The target is an HTH-like (helix-turn-helix-like) domain-containing protein from Pseudomonadota, possibly one domain of a longer chain. Its site is a mostly helical surface mixing nonpolar and charged side chains. All structures and binding outcomes here are computed, and none has been measured experimentally.

Target sequence: MAITTTLASIGEALEKSPRNGYVAELHLQVIKHHNALQNVTGKEFCEGLGIGTSFGTEFAKMKKIAPRLIQAGLDVDKL

Starting minibinder, 94 residues: SIMRRLRRLARRIKRYLEGKESLSEEEVDAAFKELLTLLKNAKSADAQKKIALVYVAFFLFAGDFPEEDKREARRFIEDVLREVEEEERRERSQ

Modelled complex:
Amino acid sequence: MAITTTLASIGEALEKSPRNGYVAELHLQVIKHHNALQNVTGKEFCEGLGIGTSFGTEFAKMKKIAPRLIQAGLDVDKL
Amino acid sequence: SIMRRLRRLARRIKRYLEGKESLSEEEVDAAFKELLTLLKNAKSADAQKKIALVYVAFFLFAGDFPEEDKREARRFIEDVLREVEEEERRERSQ
């Protein structure tokens, strides 16, 4: 999946967040799409979504832990 | 139940994040392992999301991270605890 398509999907999920939990949903979306985001820098991600670059370190951290959560049974298709 | 176990663990992690409880390295490792066990046994997407958010919060705090990350970790755990407590009350009303 192209990075533009992935970022559009993430942006849509953030707009539809049912809990007014934008920040929590942002973390979950990076975990959901971690494979498609492997070659994306935190700067590219933040600029592409139009968010502050301070999330870049958390972006890297969420990509780091995503495989562990998925191996334990997190179903990314339901995120 | 899984949600009651998550509540107890999340409350302990919250006290740790607030500096009200110490956790040894072994206790930190055990807490991460228990979160993954709960995740494995969770049956719903909602349960999985709550467990994942507690894991994320704990990971953000347990590292050498900026204060902003620590505030977000506390918020994640507080939100999860509020939701779990509400669900427990509804279940008791059935």
């Amino acid at each position: 999946m192209a990075i533009t398509t992935t970022l559009a999907s993430i942006g849509e999920a953030l707009e539809k967040s049912p809990r007014n939990g934008y920040v929590a949903e942002l973390h979950l979306q990076v975990i959901k799409h971690h494979n498609a985001l492997q070659n994306v820098t935190g700067k590219e991600f933040c600029e592409g979504l139009g968010i502050g670059t301070s999330f870049g370190t958390e972006f890297a951290k969420m990509k780091k832990i995503a495989p562990r959560l998925i191996q334990a049974g997190l179903d990314v298709d339901k995120l | 139940s899984i949600m009651r176990r998550l509540r107890r663990l999340a409350r302990r992690i919250k006290r740790y994040l607030e500096g009200k409880e110490s956790l040894s390295e072994e206790e930190v490792d055990a807490a991460f392992k228990e979160l993954l066990t709960l995740l494995k046994n969770a049956k719903s997407a909602d349960a999985q999301k709550k467990i994942a958010l507690v894991y994320v919060a704990f990971f953000l705090f347990a590292g050498d991270f900026p204060e902003e990350d620590k505030r977000e970790a506390r918020r994640f755990i507080e939100d999860v605890l509020r939701e779990v407590e509400e669900e427990e009350r509804r279940e008791r009303s059935q």

The binder's second helix meets target Leu69, Ala72 and Leu74. Its third crosses target His27, Leu28, Met62 and Ile65, and its fourth reaches target Val23, Ala24 and Glu58. Each round changes the working design, the best binder so far.

## Round 1

With L60V and E83R, predicted association is strongly disfavored relative to the working design. In the third helix, Leu60 rests against target Met62, while the shorter valine only grazes target Glu58. Position 83 makes no lasting contact either way, so lost packing is the likelier cause.

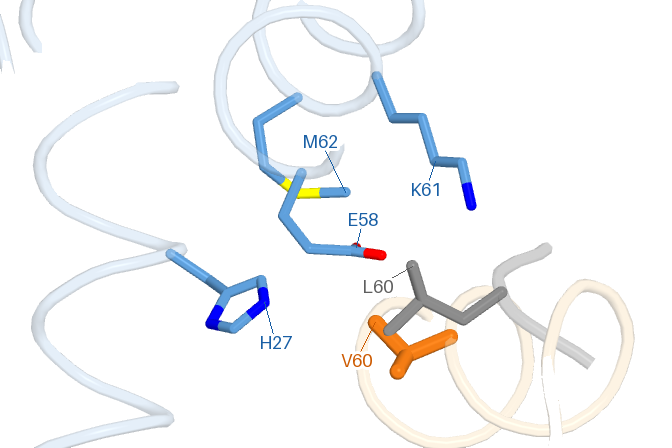
L60V near target His27, Glu58, Lys61 and Met62, with the old side chain gray, the new orange and target residues blue. In every panel, a dashed line is a polar contact in that particular model; some don't hold up in repeat predictions, and the text doesn't count them.

## Round 2

With L39W, A52W, F59Y and L60V, the binder likely ranks far below the working design. No reliable pose emerges. Two tryptophans may crowd the area around target Leu74, where binder Leu39 and Ala52 sit, but no change is isolated.

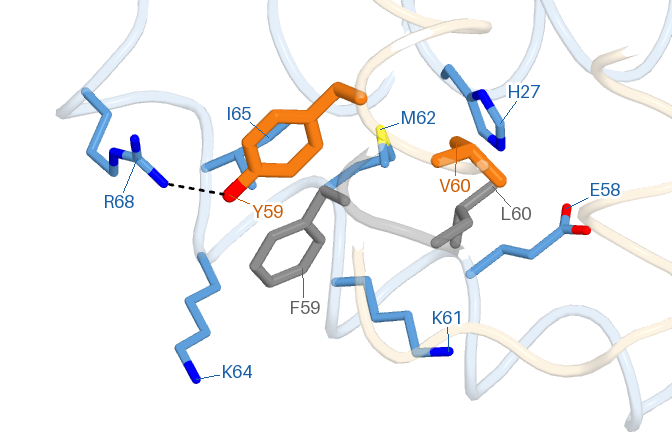
F59Y and L60V near target Glu58, Lys61, Met62 and Ile65.

## Round 3

L39Y, A45E, V56M and F65E together read as a large loss in predicted affinity. The binder shifts. Its Tyr39 leaves target Leu69 and Ala72 for the stretch from Leu74 to Leu79, and its Met56 trades target His27 and Met62 for Ile31 and Leu69. Binder Glu45 and Glu65 lose their predecessors' packing on target lysines.

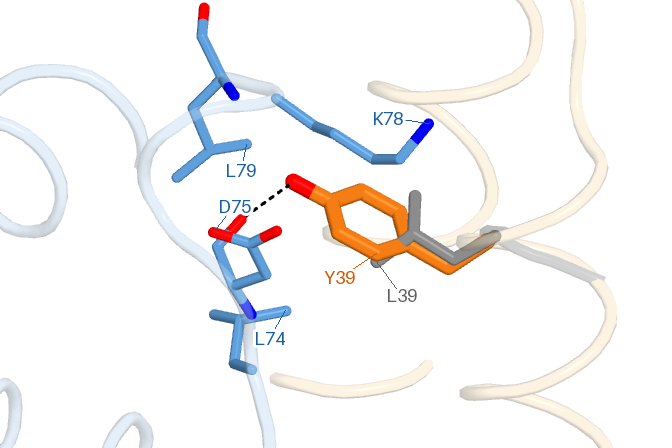
L39Y near target Leu74, Asp75, Lys78 and Leu79, with the old binder laid onto the new pose.

## Round 4

With Q48R, Y55A, F59S and D69E, the binder is expected to bind much worse. Two aromatic rings leave target Ile65, Tyr55's hydrogen bond to target Arg68 disappears, and the pose moves. Binder Arg48 bonds to the backbone of target Lys78, whereas glutamine held Gly73 and Asp75.

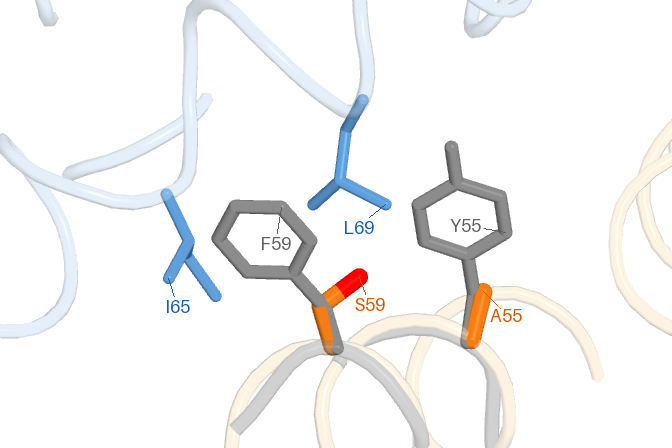
F59S and Y55A near target Ile65 and Leu69, with the old binder laid onto the new pose.

## Round 5

L39M and F59Y are predicted to enhance affinity. In the second helix, flexible Met39 keeps target Ala72 and Leu74 while exchanging Leu69 for Gly73. Binder Tyr59 preserves the ring's packing on target Lys61 and Ile65. These modest differences do not clearly explain the gain. Both changes carry forward.

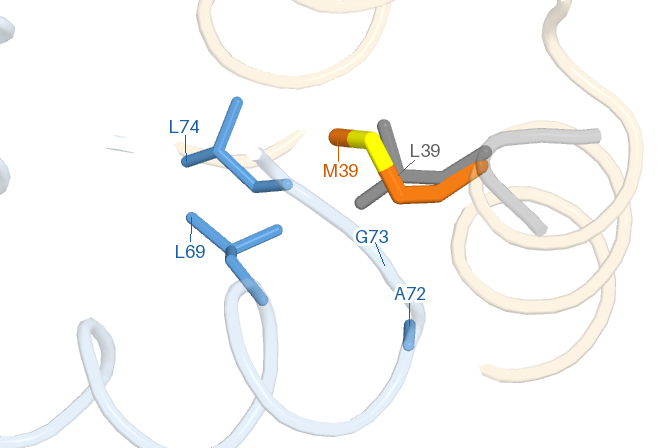
L39M near target Leu69, Ala72, Gly73 and Leu74.

## Round 6

For K40E, Y59L, D64T and F76E, modelled association is strongly disfavored. In a shifted pose, binder Glu40 forms a salt bridge with target Lys61, replacing a backbone hydrogen bond to Ala72. Binder Leu59 moves to target Leu28, and charged Glu76 abandons nonpolar target Val23 and Ala24.

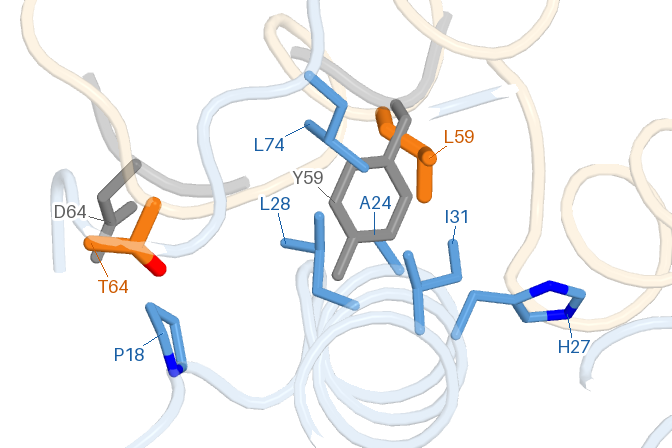
Y59L and D64T near target Pro18, Ala24, His27 and Leu28, with the old binder laid onto the new pose.

## Round 7

With A45V, V56F, Y59W and F76Y, the binder likely ranks far below the working design. Its placement is too uncertain to assign contacts. All four side chains grow, so crowding is plausible, perhaps where binder Val56 meets target His27 and Met62.

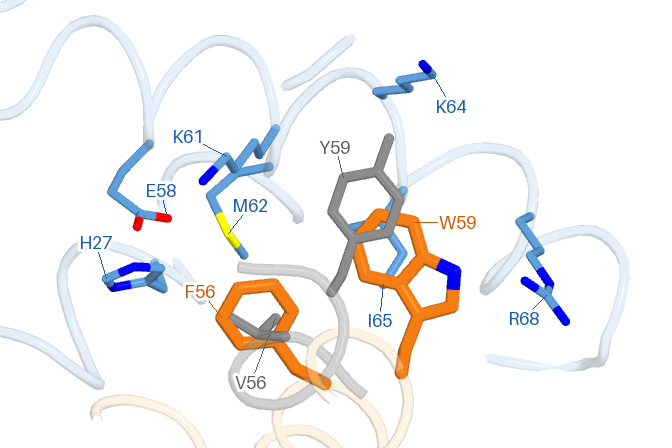
V56F and Y59W near target His27, Lys61, Met62 and Ile65.

## Round 8

L36N, Y59D, F76V and D79W amount to a predicted loss in affinity. Binder Asp59 gains a salt bridge to target Arg68, and Trp79 covers target Asn20, Gly21 and Ala24. These apparently fail to offset losses: binder Tyr55 no longer bonds to Arg68, Val76 releases target Ala24, and Asn36 only brushes target Ala72.

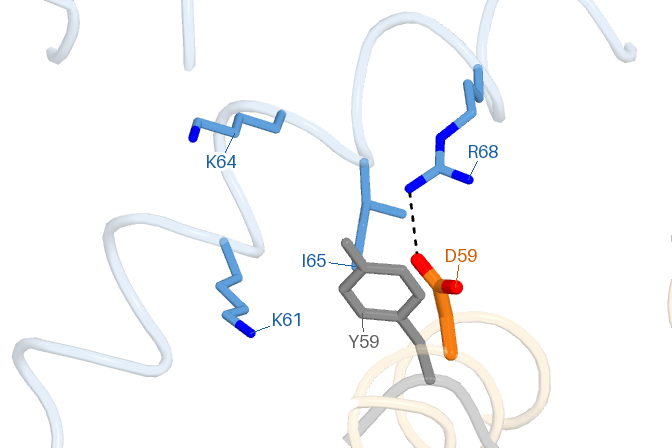
Y59D near target Lys61, Lys64, Ile65 and Arg68.

## Round 9

With L53I, Y55D, F76L and D79Q, expected binding is much worse. The complex has no dependable pose. Replacing Tyr55 with a short acid beside nonpolar target Ile65 and Leu69 is one possible cause among the four.

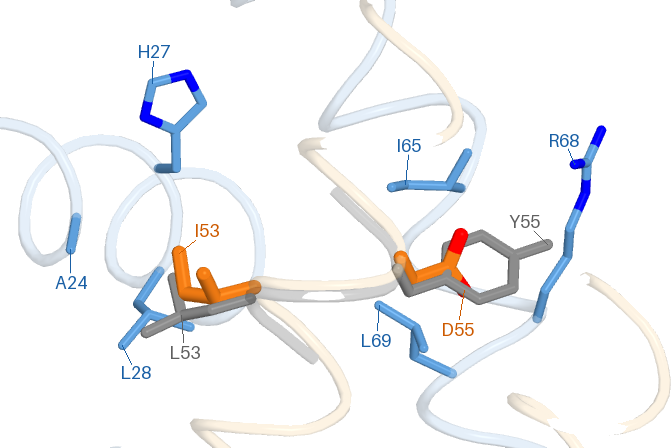
Y55D and L53I near target Ala24, Leu28, Ile65 and Leu69, with the variant laid onto the earlier pose.

## Round 10

V56I, E68S, D69E and E72S are predicted to enhance affinity. Isoleucine's extra carbon reaches target Ile31 while retaining His27 and Met62. In the fourth helix, the longer Glu69 hydrogen-bonds to target Thr57 and pairs with Lys61, though it remains near like-charged Glu58. The serines remove two acids but make little contact. All four carry forward, sharing the credit.

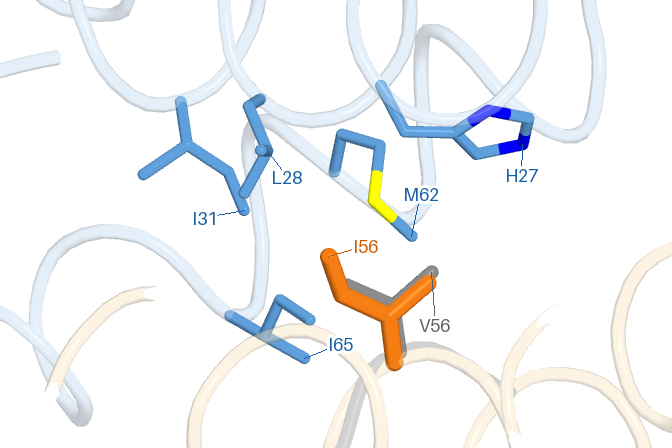
V56I near target His27, Leu28, Ile31 and Met62.

## Round 11

For Q48L, K49R, A52V and E69H, computed association is disfavored. Leucine cannot make Gln48's side-chain hydrogen bonds to the backbone of target Gly73 and Asp75, and binder His69 loses the salt bridge to target Lys61. Binder Arg49 simply retains lysine's contacts with target Glu25 and Leu28.

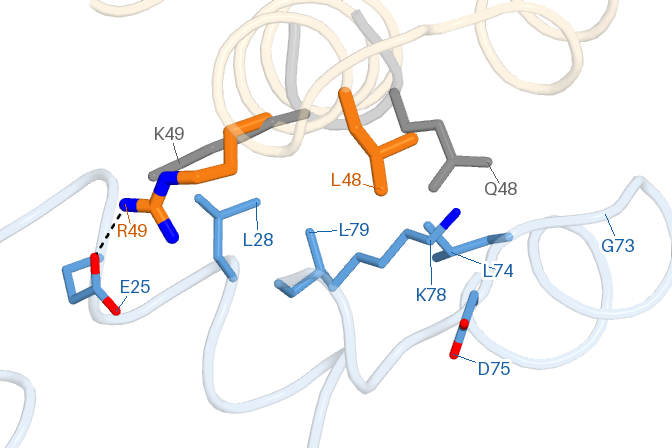
Q48L and K49R near target Glu25, Leu28, Gly73, Leu74 and Asp75.

## Round 12

With L60Y, the binder likely ranks above the working design. Leucine packs against target Met62; tyrosine keeps that contact, spreads over His27, Glu58 and Lys61, and hydrogen-bonds to His27. A ring with a polar tip appears to suit this mixed surface. The change carries forward.

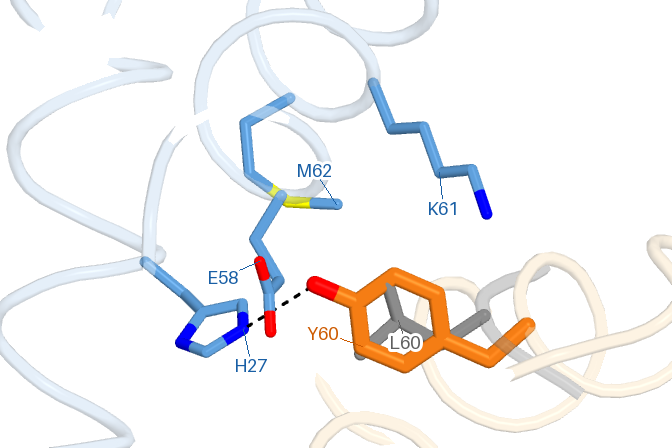
L60Y near target His27, Glu58, Lys61 and Met62.

## Round 13

L36M, Y59H, E69R and R75L read as a loss in predicted affinity. Binder Arg69 pairs with target Glu58 in place of Lys61, and His59 keeps tyrosine's partners. However, Leu75 drops a hydrogen bond to target Asn20's backbone, and binder Tyr55 loses its bond to target Arg68.

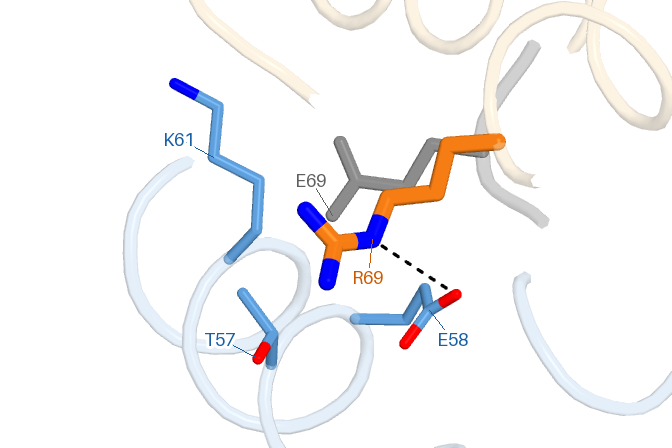
E69R near target Thr57, Glu58 and Lys61.

## Round 14

With Y59F, E69D, S72R and F76D, the binder is expected to bind worse. Binder Phe59 packs as tyrosine does, and Arg72 gains a salt bridge to target Glu58. But the shorter Asp69 loses target Lys61 while staying near Glu58's negative charge, and Asp76 leaves target Val23, Ala24 and His27.

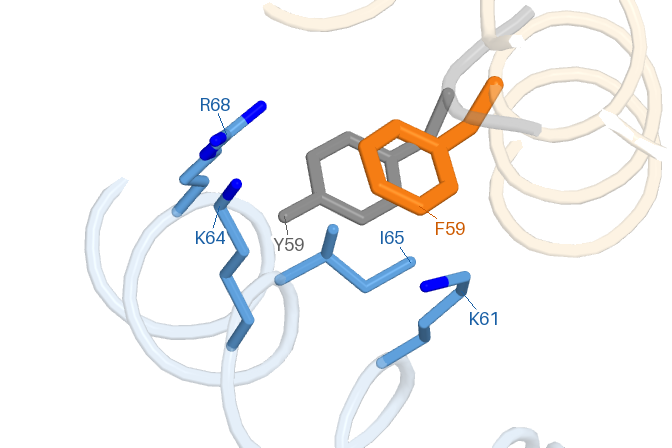
Y59F near target Lys61, Lys64, Ile65 and Arg68.

## Round 15

L36M, E69Q, S72G and F76V are predicted to reduce affinity sharply. Neutral Gln69 gives up the salt bridge to target Lys61, and small Val76 scarcely reaches target Ala24. Glycine may also destabilize the binder's fourth helix.

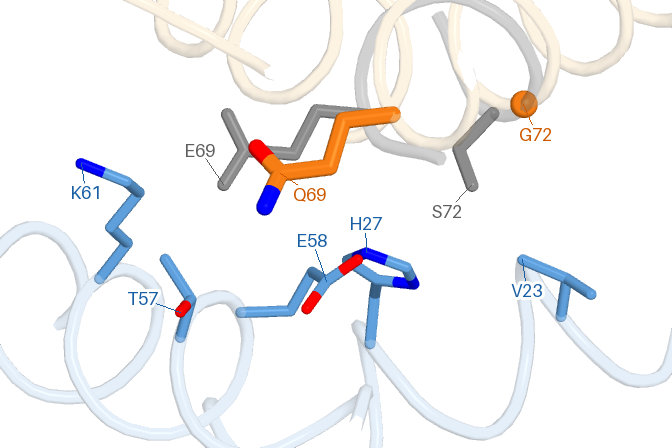
E69Q and S72G near target Val23, Thr57, Glu58 and Lys61.

## Round 16

For F76R, modelled association is disfavored. Arginine hydrogen-bonds to target His27 and still touches Ala24, but loses phenylalanine's packing on Val23 and His27. This lone change suggests that nonpolar coverage matters more here than an added hydrogen bond.

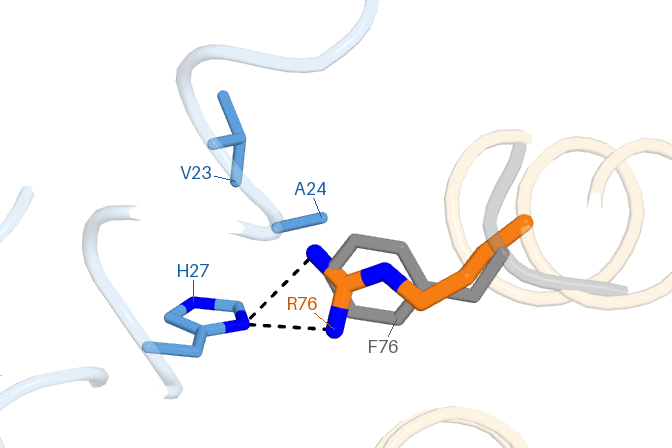
F76R near target Val23, Ala24 and His27.

## Round 17

With Y60L, F65G, F76I and D79Q, the binder likely ranks above the working design. Binder Ile76 covers target Val23, Ala24 and His27 as phenylalanine did. Restored Leu60 packs on target His27, Glu58 and Met62 without tyrosine's hydrogen bond, while binder Ser72 gains one to Glu58. Gly65, in a loop, and Gln79 touch the target only lightly. The contacts leave the gain largely unexplained. All four carry forward.

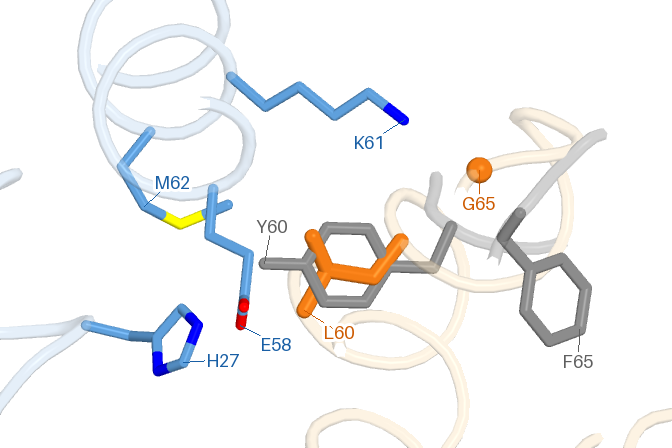
Y60L and F65G near target His27, Glu58, Lys61 and Met62.

## Round 18

A52M and R82H make no real difference to predicted affinity. Methionine reaches target Leu28, Ile31, Leu74 and Leu79, but binder Leu53 loses Leu28 and Ile56 loses Ile31, suggesting that packing is mostly redistributed. Binder His82 makes no lasting contact. Neither change is kept.

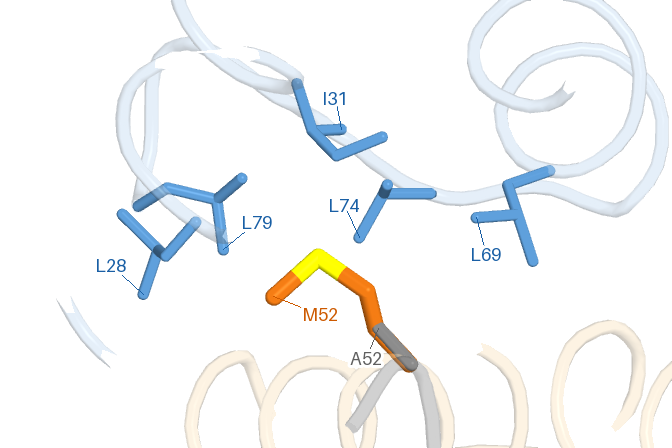
A52M near target Leu28, Ile31, Leu74 and Leu79.

## What the predictions favor

The best design comes from round 17 and is predicted to bind far better than the start, with a confidently modelled interface. It carries L39M, V56I, F59Y, F65G, E68S, D69E, E72S, F76I and D79Q.

Final sequence: SIMRRLRRLARRIKRYLEGKESLSEEEVDAAFKELLTLMKNAKSADAQKKIALVYIAFYLFAGDGPESEKRSARRIIEQVLREVEEEERRERSQ

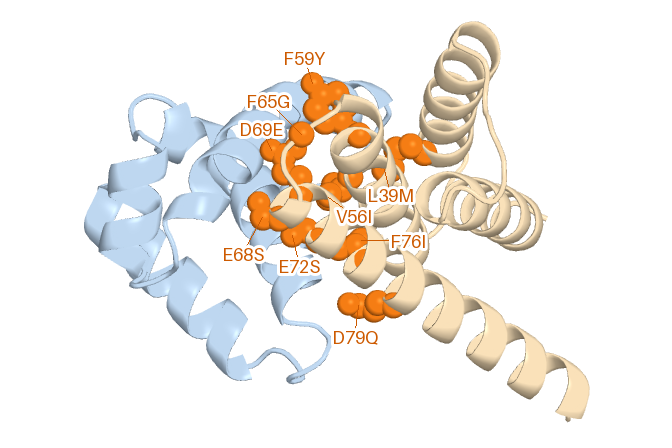
The final complex, with the target pale blue, the binder pale orange and side chains differing from the start as orange spheres.

The predictions favor a largely nonpolar third helix: Leu53 on target Ala24 and Leu28, Ile56 on target His27, Ile31 and Met62, and leucine or tyrosine at binder position 60 against target Met62. Binder Tyr55 and Tyr59 lay rings over target Ile65. On either side, binder Met39 covers target Ala72 and Leu74, while isoleucine or phenylalanine at 76 covers target Val23, Ala24 and His27.

The favored polar contacts join binder Gln48 to the backbone of target Gly73 and Asp75, Tyr55 to target Arg68, Glu69 to target Thr57 and Lys61, and Ser72 to target Glu58.

The predictions disfavor designs with charge or valine at binder position 76, valine at 60, large rings at 39 or 56, or no ring at 55 or 59. Most of these changes appear only in combinations, so individual blame remains tentative. The recurring pattern to avoid is trading established packing for a new salt bridge or hydrogen bond.